Student: The target is a GIY-YIG nuclease family protein from a Bacteroidia bacterium.

Target sequence: MGWLYILYSKKADRFYIGSTAYPVEQRLRKHLTNHRGYTSRFKDWVIAYKELYGTYNEARKREMELKRSKDR

Starting antibody Fv, each chain numbered sequentially: VH: DVQLVESGGGLVQPGGSLRLSCTVSGISLSSFPTTWVRQAPGKGLEYIGYIDLAGGTQYADSVKGRFTISKDTSKNTVYLQMNSLRAEDTAVYYCARSDIFQQALDLWGQGTLVTVSS VL: DIQMTQSPSTLSASVGDRVTITCQSSQNTDYYNFVSWYQQKPGKAPKLLIYWADRLQSGVPSRFSGSGSGTEFTLTISSLQPDDFATYYCAGGLSINSLTFGQGTKLEIK

The predicted pose of the binder on its target:
Amino acid sequence: MGWLYILYSKKADRFYIGSTAYPVEQRLRKHLTNHRGYTSRFKDWVIAYKELYGTYNEARKREMELKRSKDR
Amino acid sequence: DVQLVESGGGLVQPGGSLRLSCTVSGISLSSFPTTWVRQAPGKGLEYIGYIDLAGGTQYADSVKGRFTISKDTSKNTVYLQMNSLRAEDTAVYYCARSDIFQQALDLWGQGTLVTVSS
Amino acid sequence: DIQMTQSPSTLSASVGDRVTITCQSSQNTDYYNFVSWYQQKPGKAPKLLIYWADRLQSGVPSRFSGSGSGTEFTLTISSLQPDDFATYYCAGGLSINSLTFGQGTKLEIK
């Protein structure tokens, strides 16, 4: 079981695309506490979108497809 | 460039069935959800339902149980199967790209007219 | 479900006027995070103008702007042009897969 998710920061006016095997809310807390990651610069990240997949690898594959398409 | 084209509209009797198609060109259907929206003559826009990246679906209460959304990624096409049609289903039917970043419908097809009349 | 109530239903204005259209949601959308605005001309599909309440879609003239938070949102046209006479819809919801449209505002030439 895996999640595709998109975070949004209004302060940064930026999106972050990720995937996780865990609840997306738990993953968000890690983003907010990570001092080295792209998301660590701002504390106002919210979950804009999430979608469930049967496996983590399926969600991860979709994450990479979205990143390659450069839809944002 | 990216384009959505609806087809399959026409005249159908109450209680009948019709399948609409939304063919996508210029981008893979697998990269965005698709929403169906209808507009009865002289009326406003009404959300009908959507299909997400993984093929999960949701429907408005007014059509739930009668309409089914599906897709065929090999043909880059979304379908709207409409069953048990009623006069109040008469409308122009649009498919639209759901932008999961903007949380809005950023690209629309031209629409196809469905008329349900005896 | 969220209900979106637009006002006014019809607005008469002249070229060069500043116009404002209001959209009220039945729930606080700050926690649900999106309102979008659409323009529709007779016989045509709707066109996205504004997303995330105040972000201008690419290719939309800068005379269009959006604002609002909580339960009240507005679309403003700063100097009305002939091409702007159309019907306008707001949309909102808890997610992209559960949108509700306002009933529309017809903008007519005075």

Tutor: Every structure and every effect on binding here is computed, not measured.

Student: Where does VH S30N+I100L land relative to the starting design?

Tutor: On par, by prediction, so the start remains the current lead. VH position 30 hydrogen-bonds to target R62 through the backbone with either residue. In CDR-H3, leucine keeps isoleucine's packing against target I6 and Y49 and also reaches L66, with no net gain for the pair.

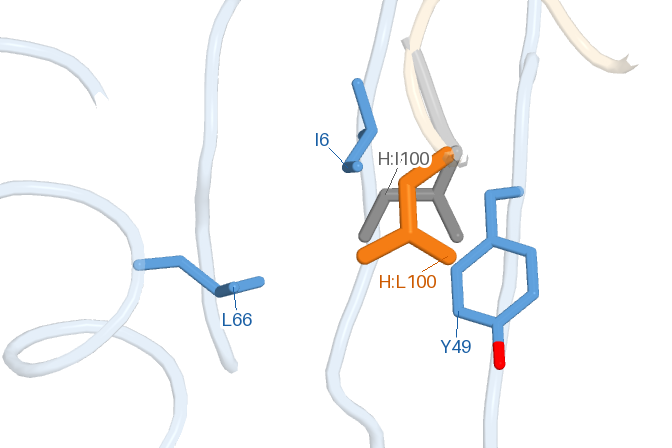
VH I100L beside target I6, Y49 and L66, with the old side chain gray, the new one orange and target residues blue. Dashes in these pictures mark polar contacts in a single prediction; the description keeps to bonds found in a majority of the models.

Student: In which direction does VL R55T push binding?

Tutor: Downward, in the prediction. This CDR-L2 arginine hydrogen-bonds to target Y8 and forms a salt bridge with D13. The mutant has no reliable pose to inspect, but a short, neutral threonine could not replace that charge pairing.

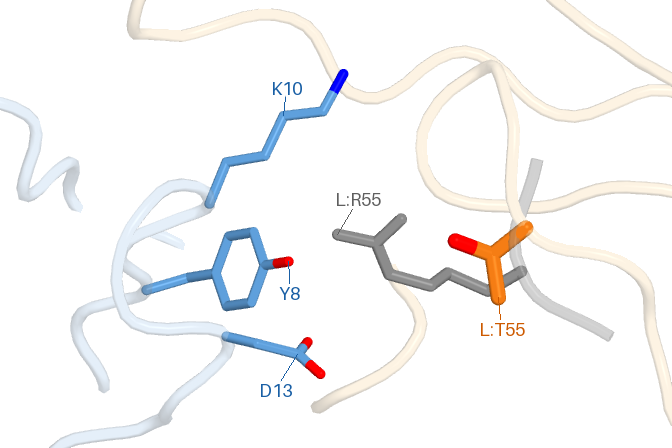
VL R55T with target Y8, K10 and D13.

Student: What happens to binding if we go with VL Y31R?

Tutor: It is predicted to improve, and this candidate becomes the current lead. The CDR-L1 tyrosine has no consistent contact with the target, and arginine only grazes target V46 and I47, so the contacts leave the gain unexplained.

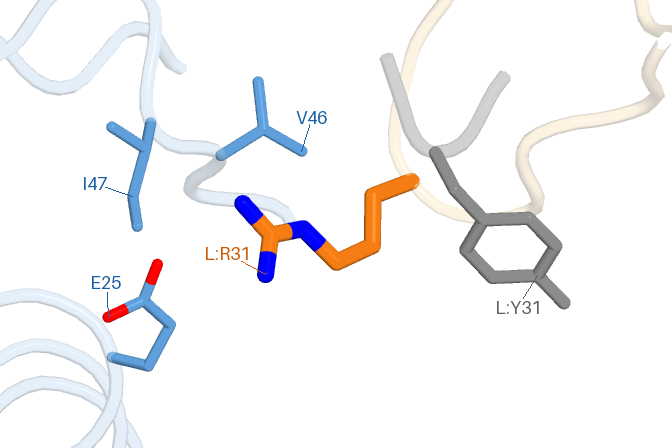
VL Y31R near target E25, V46 and I47, with the old binder laid onto the new pose.

Student: Can I order VH I100V without worrying about losing binding?

Tutor: No, predicted binding drops. In the current lead, the isoleucine rests against target I6, Y49 and L66. Valine, one carbon smaller, keeps the first two but misses L66, which suggests it underfills this hydrophobic patch.

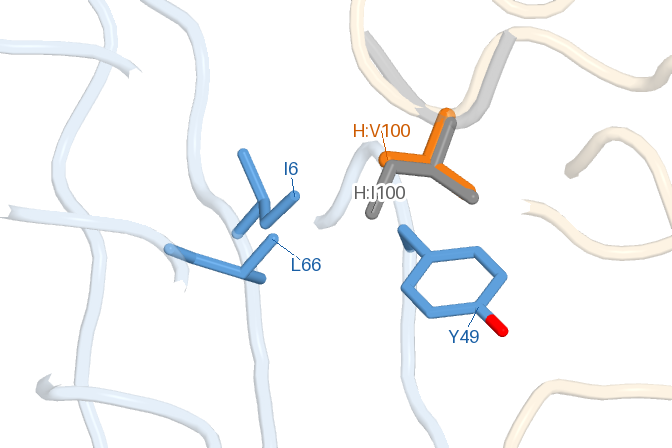
VH I100V with target I6, Y49 and L66.

Student: Could VH Y50F+VL R55K give the binder a tighter hold on the target?

Tutor: Yes, the modelled hold is tighter, and both mutations join the current lead. Removing the hydroxyl in CDR-H2 costs a hydrogen bond to target Y49, which phenylalanine only brushes. The VL lysine gives up the bond to target Y8 but keeps the D13 salt bridge. Those losses don't explain the gain, and neither mutation can take the credit alone. Still, comparison with threonine suggests that positive charge is what counts at VL 55.

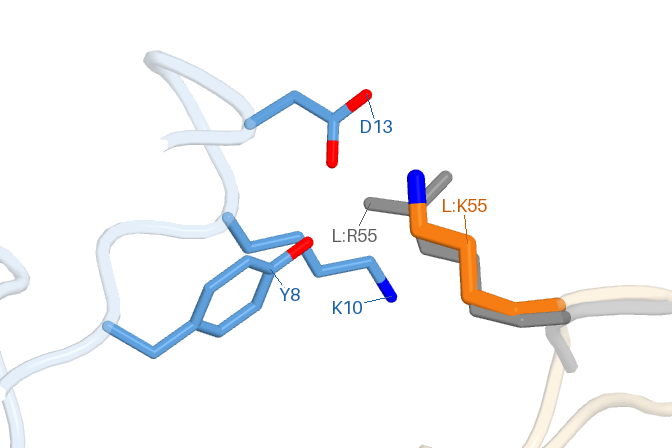
VL R55K with target Y8, K10 and D13.

Student: Where does VH D52K land relative to the current lead?

Tutor: Below it, in the prediction. The CDR-H2 aspartate lies against target E51, a like charge, so reversal looks attractive. Yet lysine packs there without forming a salt bridge. VH L53 also loses its packing on target E51, while VH A54 gains some and VH P33 settles against target Y49. The longer side chain may disturb the loop's fit without earning a charge pair.

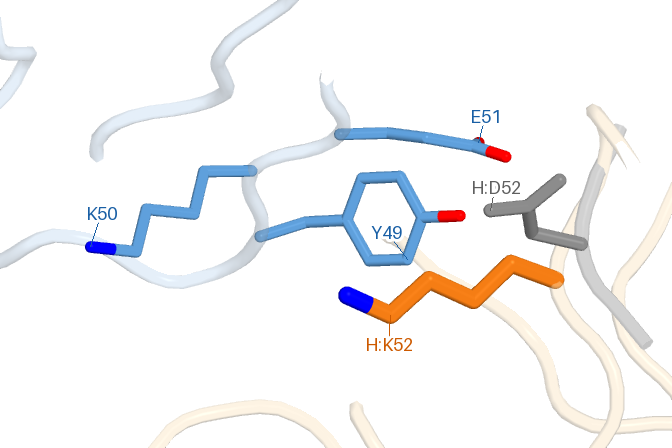
VH D52K with target Y49, K50 and E51.

Student: In which direction does VL F34D push binding?

Tutor: Steeply downward, as modelled. This CDR-L1 phenylalanine lies against target A48, whereas aspartate makes no lasting contact. A charge beside that nonpolar surface may be costly, since it sheds water poorly.

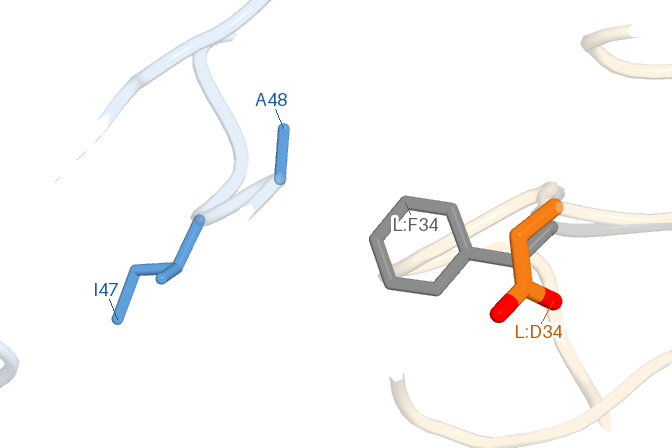
VL F34D with target I47 and A48.

Student: What happens to binding with VH I100Y?

Tutor: Predicted binding gets much weaker. Tyrosine still touches target I6, Y49 and L66, and VL F34 adds a contact with target V46, so lost contacts aren't the explanation. The large ring and polar hydroxyl may fit poorly where a compact aliphatic group sits well.

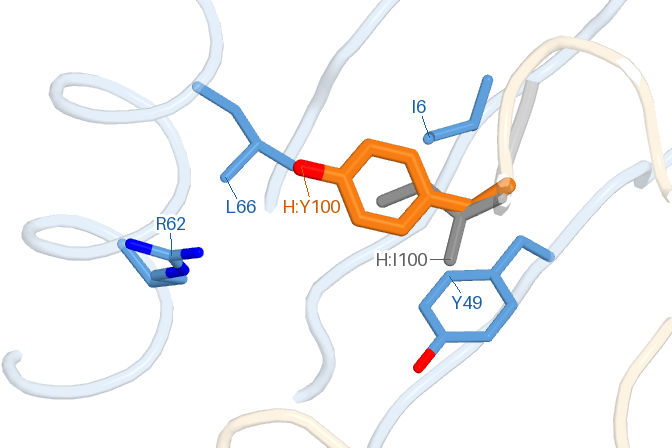
VH I100Y with target I6, Y49, R62 and L66.

Student: Can I order VH P33L without risking binding?

Tutor: No, binding is expected to drop. The CDR-H1 proline skims target Y49, and leucine skims both Y49 and E51. That says little about the loss, though proline's rigid backbone may help shape the loop.

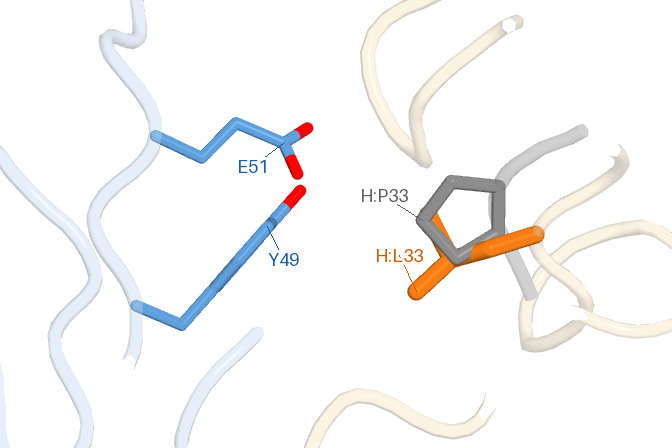
VH P33L with target Y49 and E51.

Student: Could VH L53I+I100T tighten the hold?

Tutor: No, the predicted hold is far looser. At VH 53, in CDR-H2, isoleucine keeps the backbone hydrogen bond to target E51 and the packing on R62, but stops packing on E51. Threonine at VH 100 retains only target Y49, losing I6 and L66. Nearby, the backbone bond to target R62 passes from VH S30 to VH S31. A small polar residue probably suits the hydrophobic patch badly, though the two effects can't be separated.

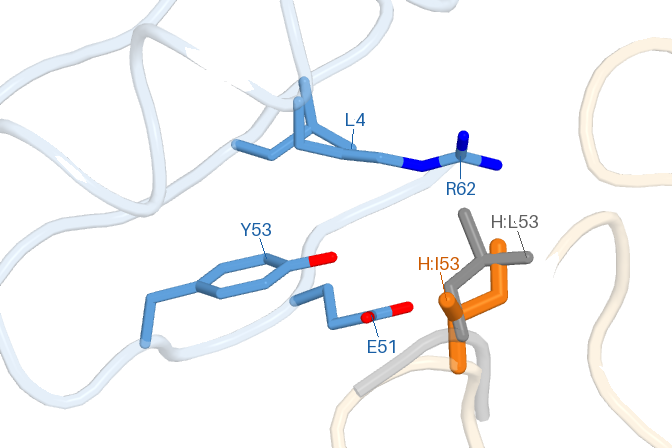
VH L53I with target L4, E51, Y53 and R62.

Student: Where does VH L53I+VL D54S land against the current lead?

Tutor: Below it, by prediction. Isoleucine again loses its packing on target E51, which VH A54 picks up. In CDR-L2, serine gives up the aspartate's salt bridge to target K10 and finds no stable replacement. Either mutation could be responsible, or both.

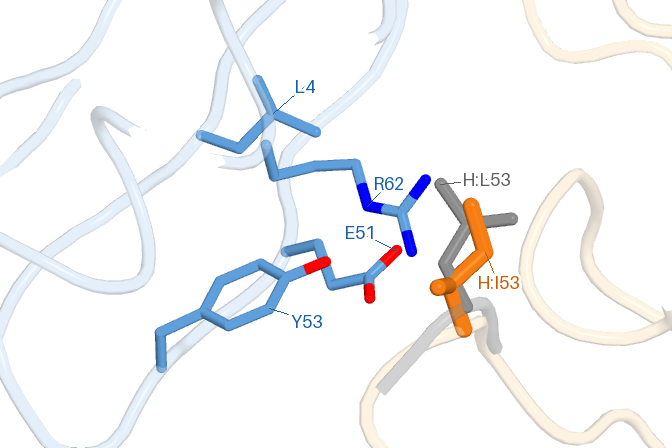
VH L53I, from the candidate with VL D54S, beside target L4, E51, Y53 and R62.

Student: Which way does VH F101L push binding?

Tutor: Downward, as computed. The CDR-H3 phenylalanine spans target I6, F15, I17 and K70. Leucine keeps the others but falls short of I17, so the broad ring seems to cover this largely hydrophobic surface better.

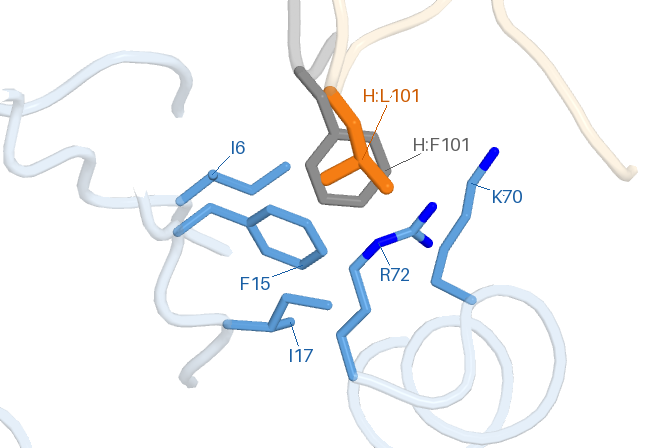
VH F101L with target I6, F15, I17, K70 and R72.

Student: What happens to binding if we go with VL F34L?

Tutor: It is roughly unchanged in the prediction, and the current lead stays. Leucine loses the contact with target A48, just as aspartate does. That contact therefore looks dispensable, and aspartate's large penalty more likely comes from its charge or polarity.

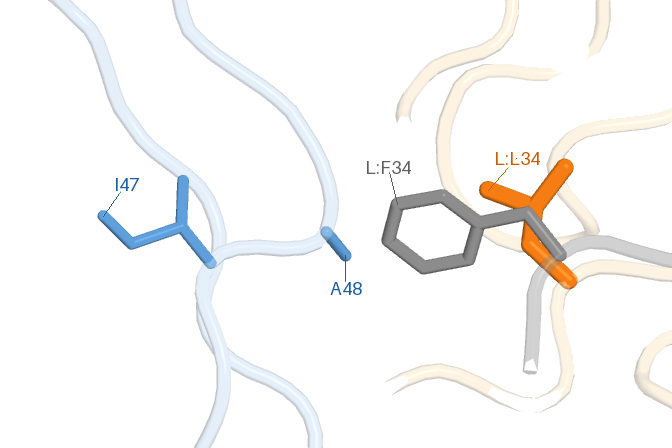
VL F34L with target I47 and A48.

Student: Can I order VL Y32F and expect to keep binding?

Tutor: Yes, predicted binding holds steady, though the mutation isn't carried forward. The CDR-L1 tyrosine leans on target V46, while phenylalanine lightly touches I47 instead. Neither the hydroxyl nor the ring's exact placement appears to matter much.

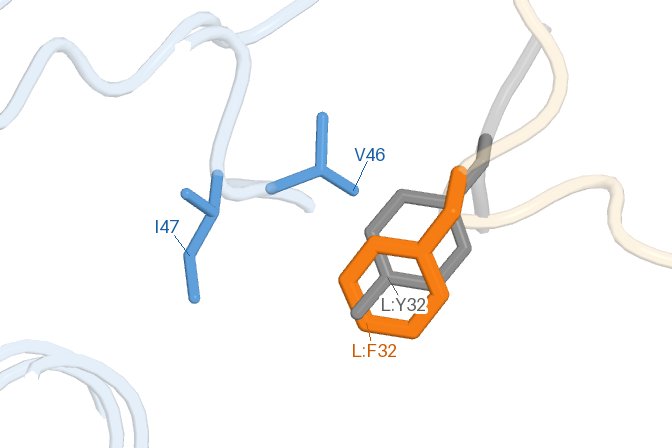
VL Y32F with target V46 and I47.

Student: Could VL R31K give a tighter hold?

Tutor: No, the modelled hold stays similar, so arginine remains. It only grazes target V46, and lysine has no persistent contact at all. Their shared positive charge might be what improves on tyrosine, but no salt bridge supports that idea.

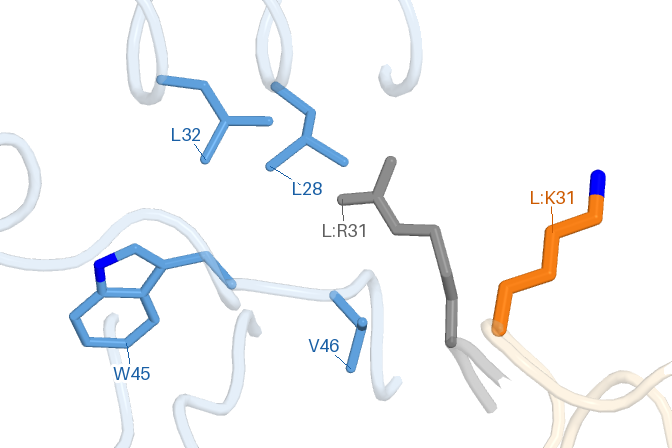
VL R31K with target L28, L32, W45 and V46.

Student: Where does VH L53T+VL I96L land?

Tutor: Level with the current lead in the prediction, so neither mutation is kept. Threonine retains the backbone bond to target E51 and trades packing on E51 and R62 for further hydrogen bonds to E51 and Y53. The backbone bond to target R62 again moves from VH S30 to VH S31. In CDR-L3, leucine sits against target Y49 just as isoleucine does. The polar contacts may make up for the lost packing, although the paired mutations could mask each other.

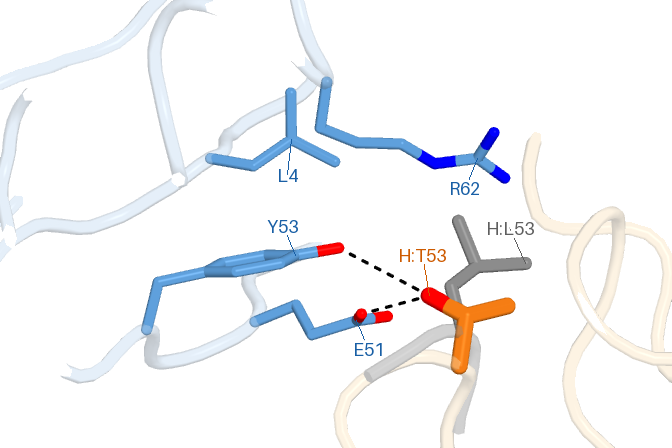
VH L53T with target L4, E51, Y53 and R62.

Student: In which direction does VH A54L push binding?

Tutor: Sharply downward, by prediction. Both residues bond to target E51 through the backbone and pack against Y53, so the contacts don't reveal the cause. With the CDR-H2 backbone held so close to the target strand, there may be room only for a small side chain.

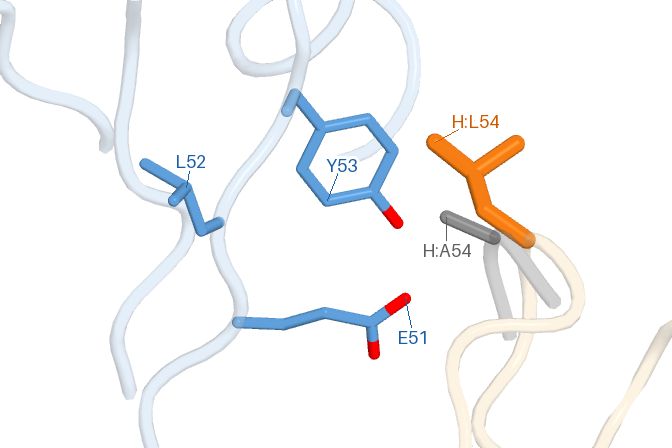
VH A54L with target E51, L52 and Y53.

Student: What happens to binding with VH L53M?

Tutor: It is predicted to improve, making this candidate the current lead. Methionine preserves the backbone bond to target E51 and the packing on E51 and R62. VH P33 now packs on target Y49, and VH A54 on target E51. A flexible, unbranched side chain may let the loops settle better, but those same additions appear in candidates that fare worse, so they can't be the whole explanation.

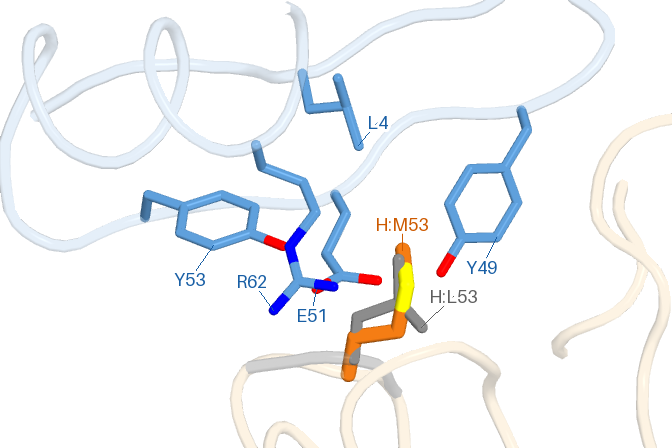
VH L53M with target L4, Y49, E51, Y53 and R62.

Student: Which design is best overall?

Tutor: That one, carrying VH Y50F+L53M and VL Y31R+R55K. It is predicted to bind far better than the start, with moderate confidence in the modelled interface.

Final sequence: VH: DVQLVESGGGLVQPGGSLRLSCTVSGISLSSFPTTWVRQAPGKGLEYIGFIDMAGGTQYADSVKGRFTISKDTSKNTVYLQMNSLRAEDTAVYYCARSDIFQQALDLWGQGTLVTVSS VL: DIQMTQSPSTLSASVGDRVTITCQSSQNTDRYNFVSWYQQKPGKAPKLLIYWADKLQSGVPSRFSGSGSGTEFTLTISSLQPDDFATYYCAGGLSINSLTFGQGTKLEIK

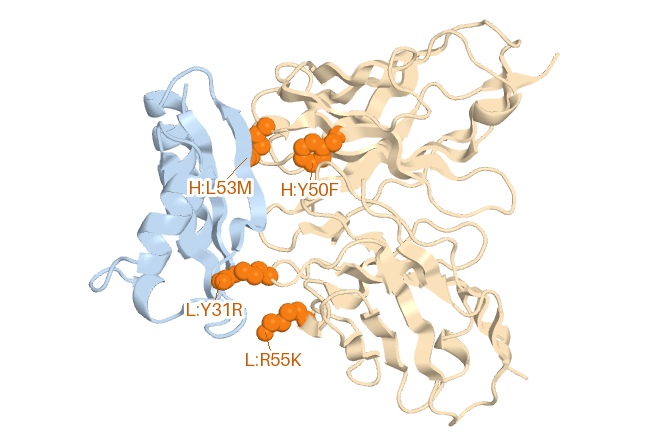
The final complex, with the target pale blue, the binder pale orange and side chains that differ from the start as orange spheres.

Student: So what does this target want from a binder?

Tutor: The predictions favor well-fitted hydrophobic side chains on its strands and neighboring helix. That means a medium aliphatic residue such as isoleucine at VH 100, against target I6, Y49 and L66, and phenylalanine at VH 101, across target I6, F15, I17 and K70. VL W52 also covers target Y8, F15 and A48, though no candidate varies it.

Along target E51, they favor CDR-H2 backbone hydrogen bonds, with methionine at VH 53 and a small alanine at VH 54. In CDR-L2, they favor a positive VL 55 facing target D13 and, less certainly, a negative VL 54 facing target K10. Arginine or lysine suits VL 31, for unclear reasons.

They argue against shrinking VH 100 or 101, tyrosine at VH 100, bulk at VH 54, aspartate at VL 34, threonine at VL 55, leucine in place of VH P33, and lysine at VH 52, however inviting the nearby target E51 looks.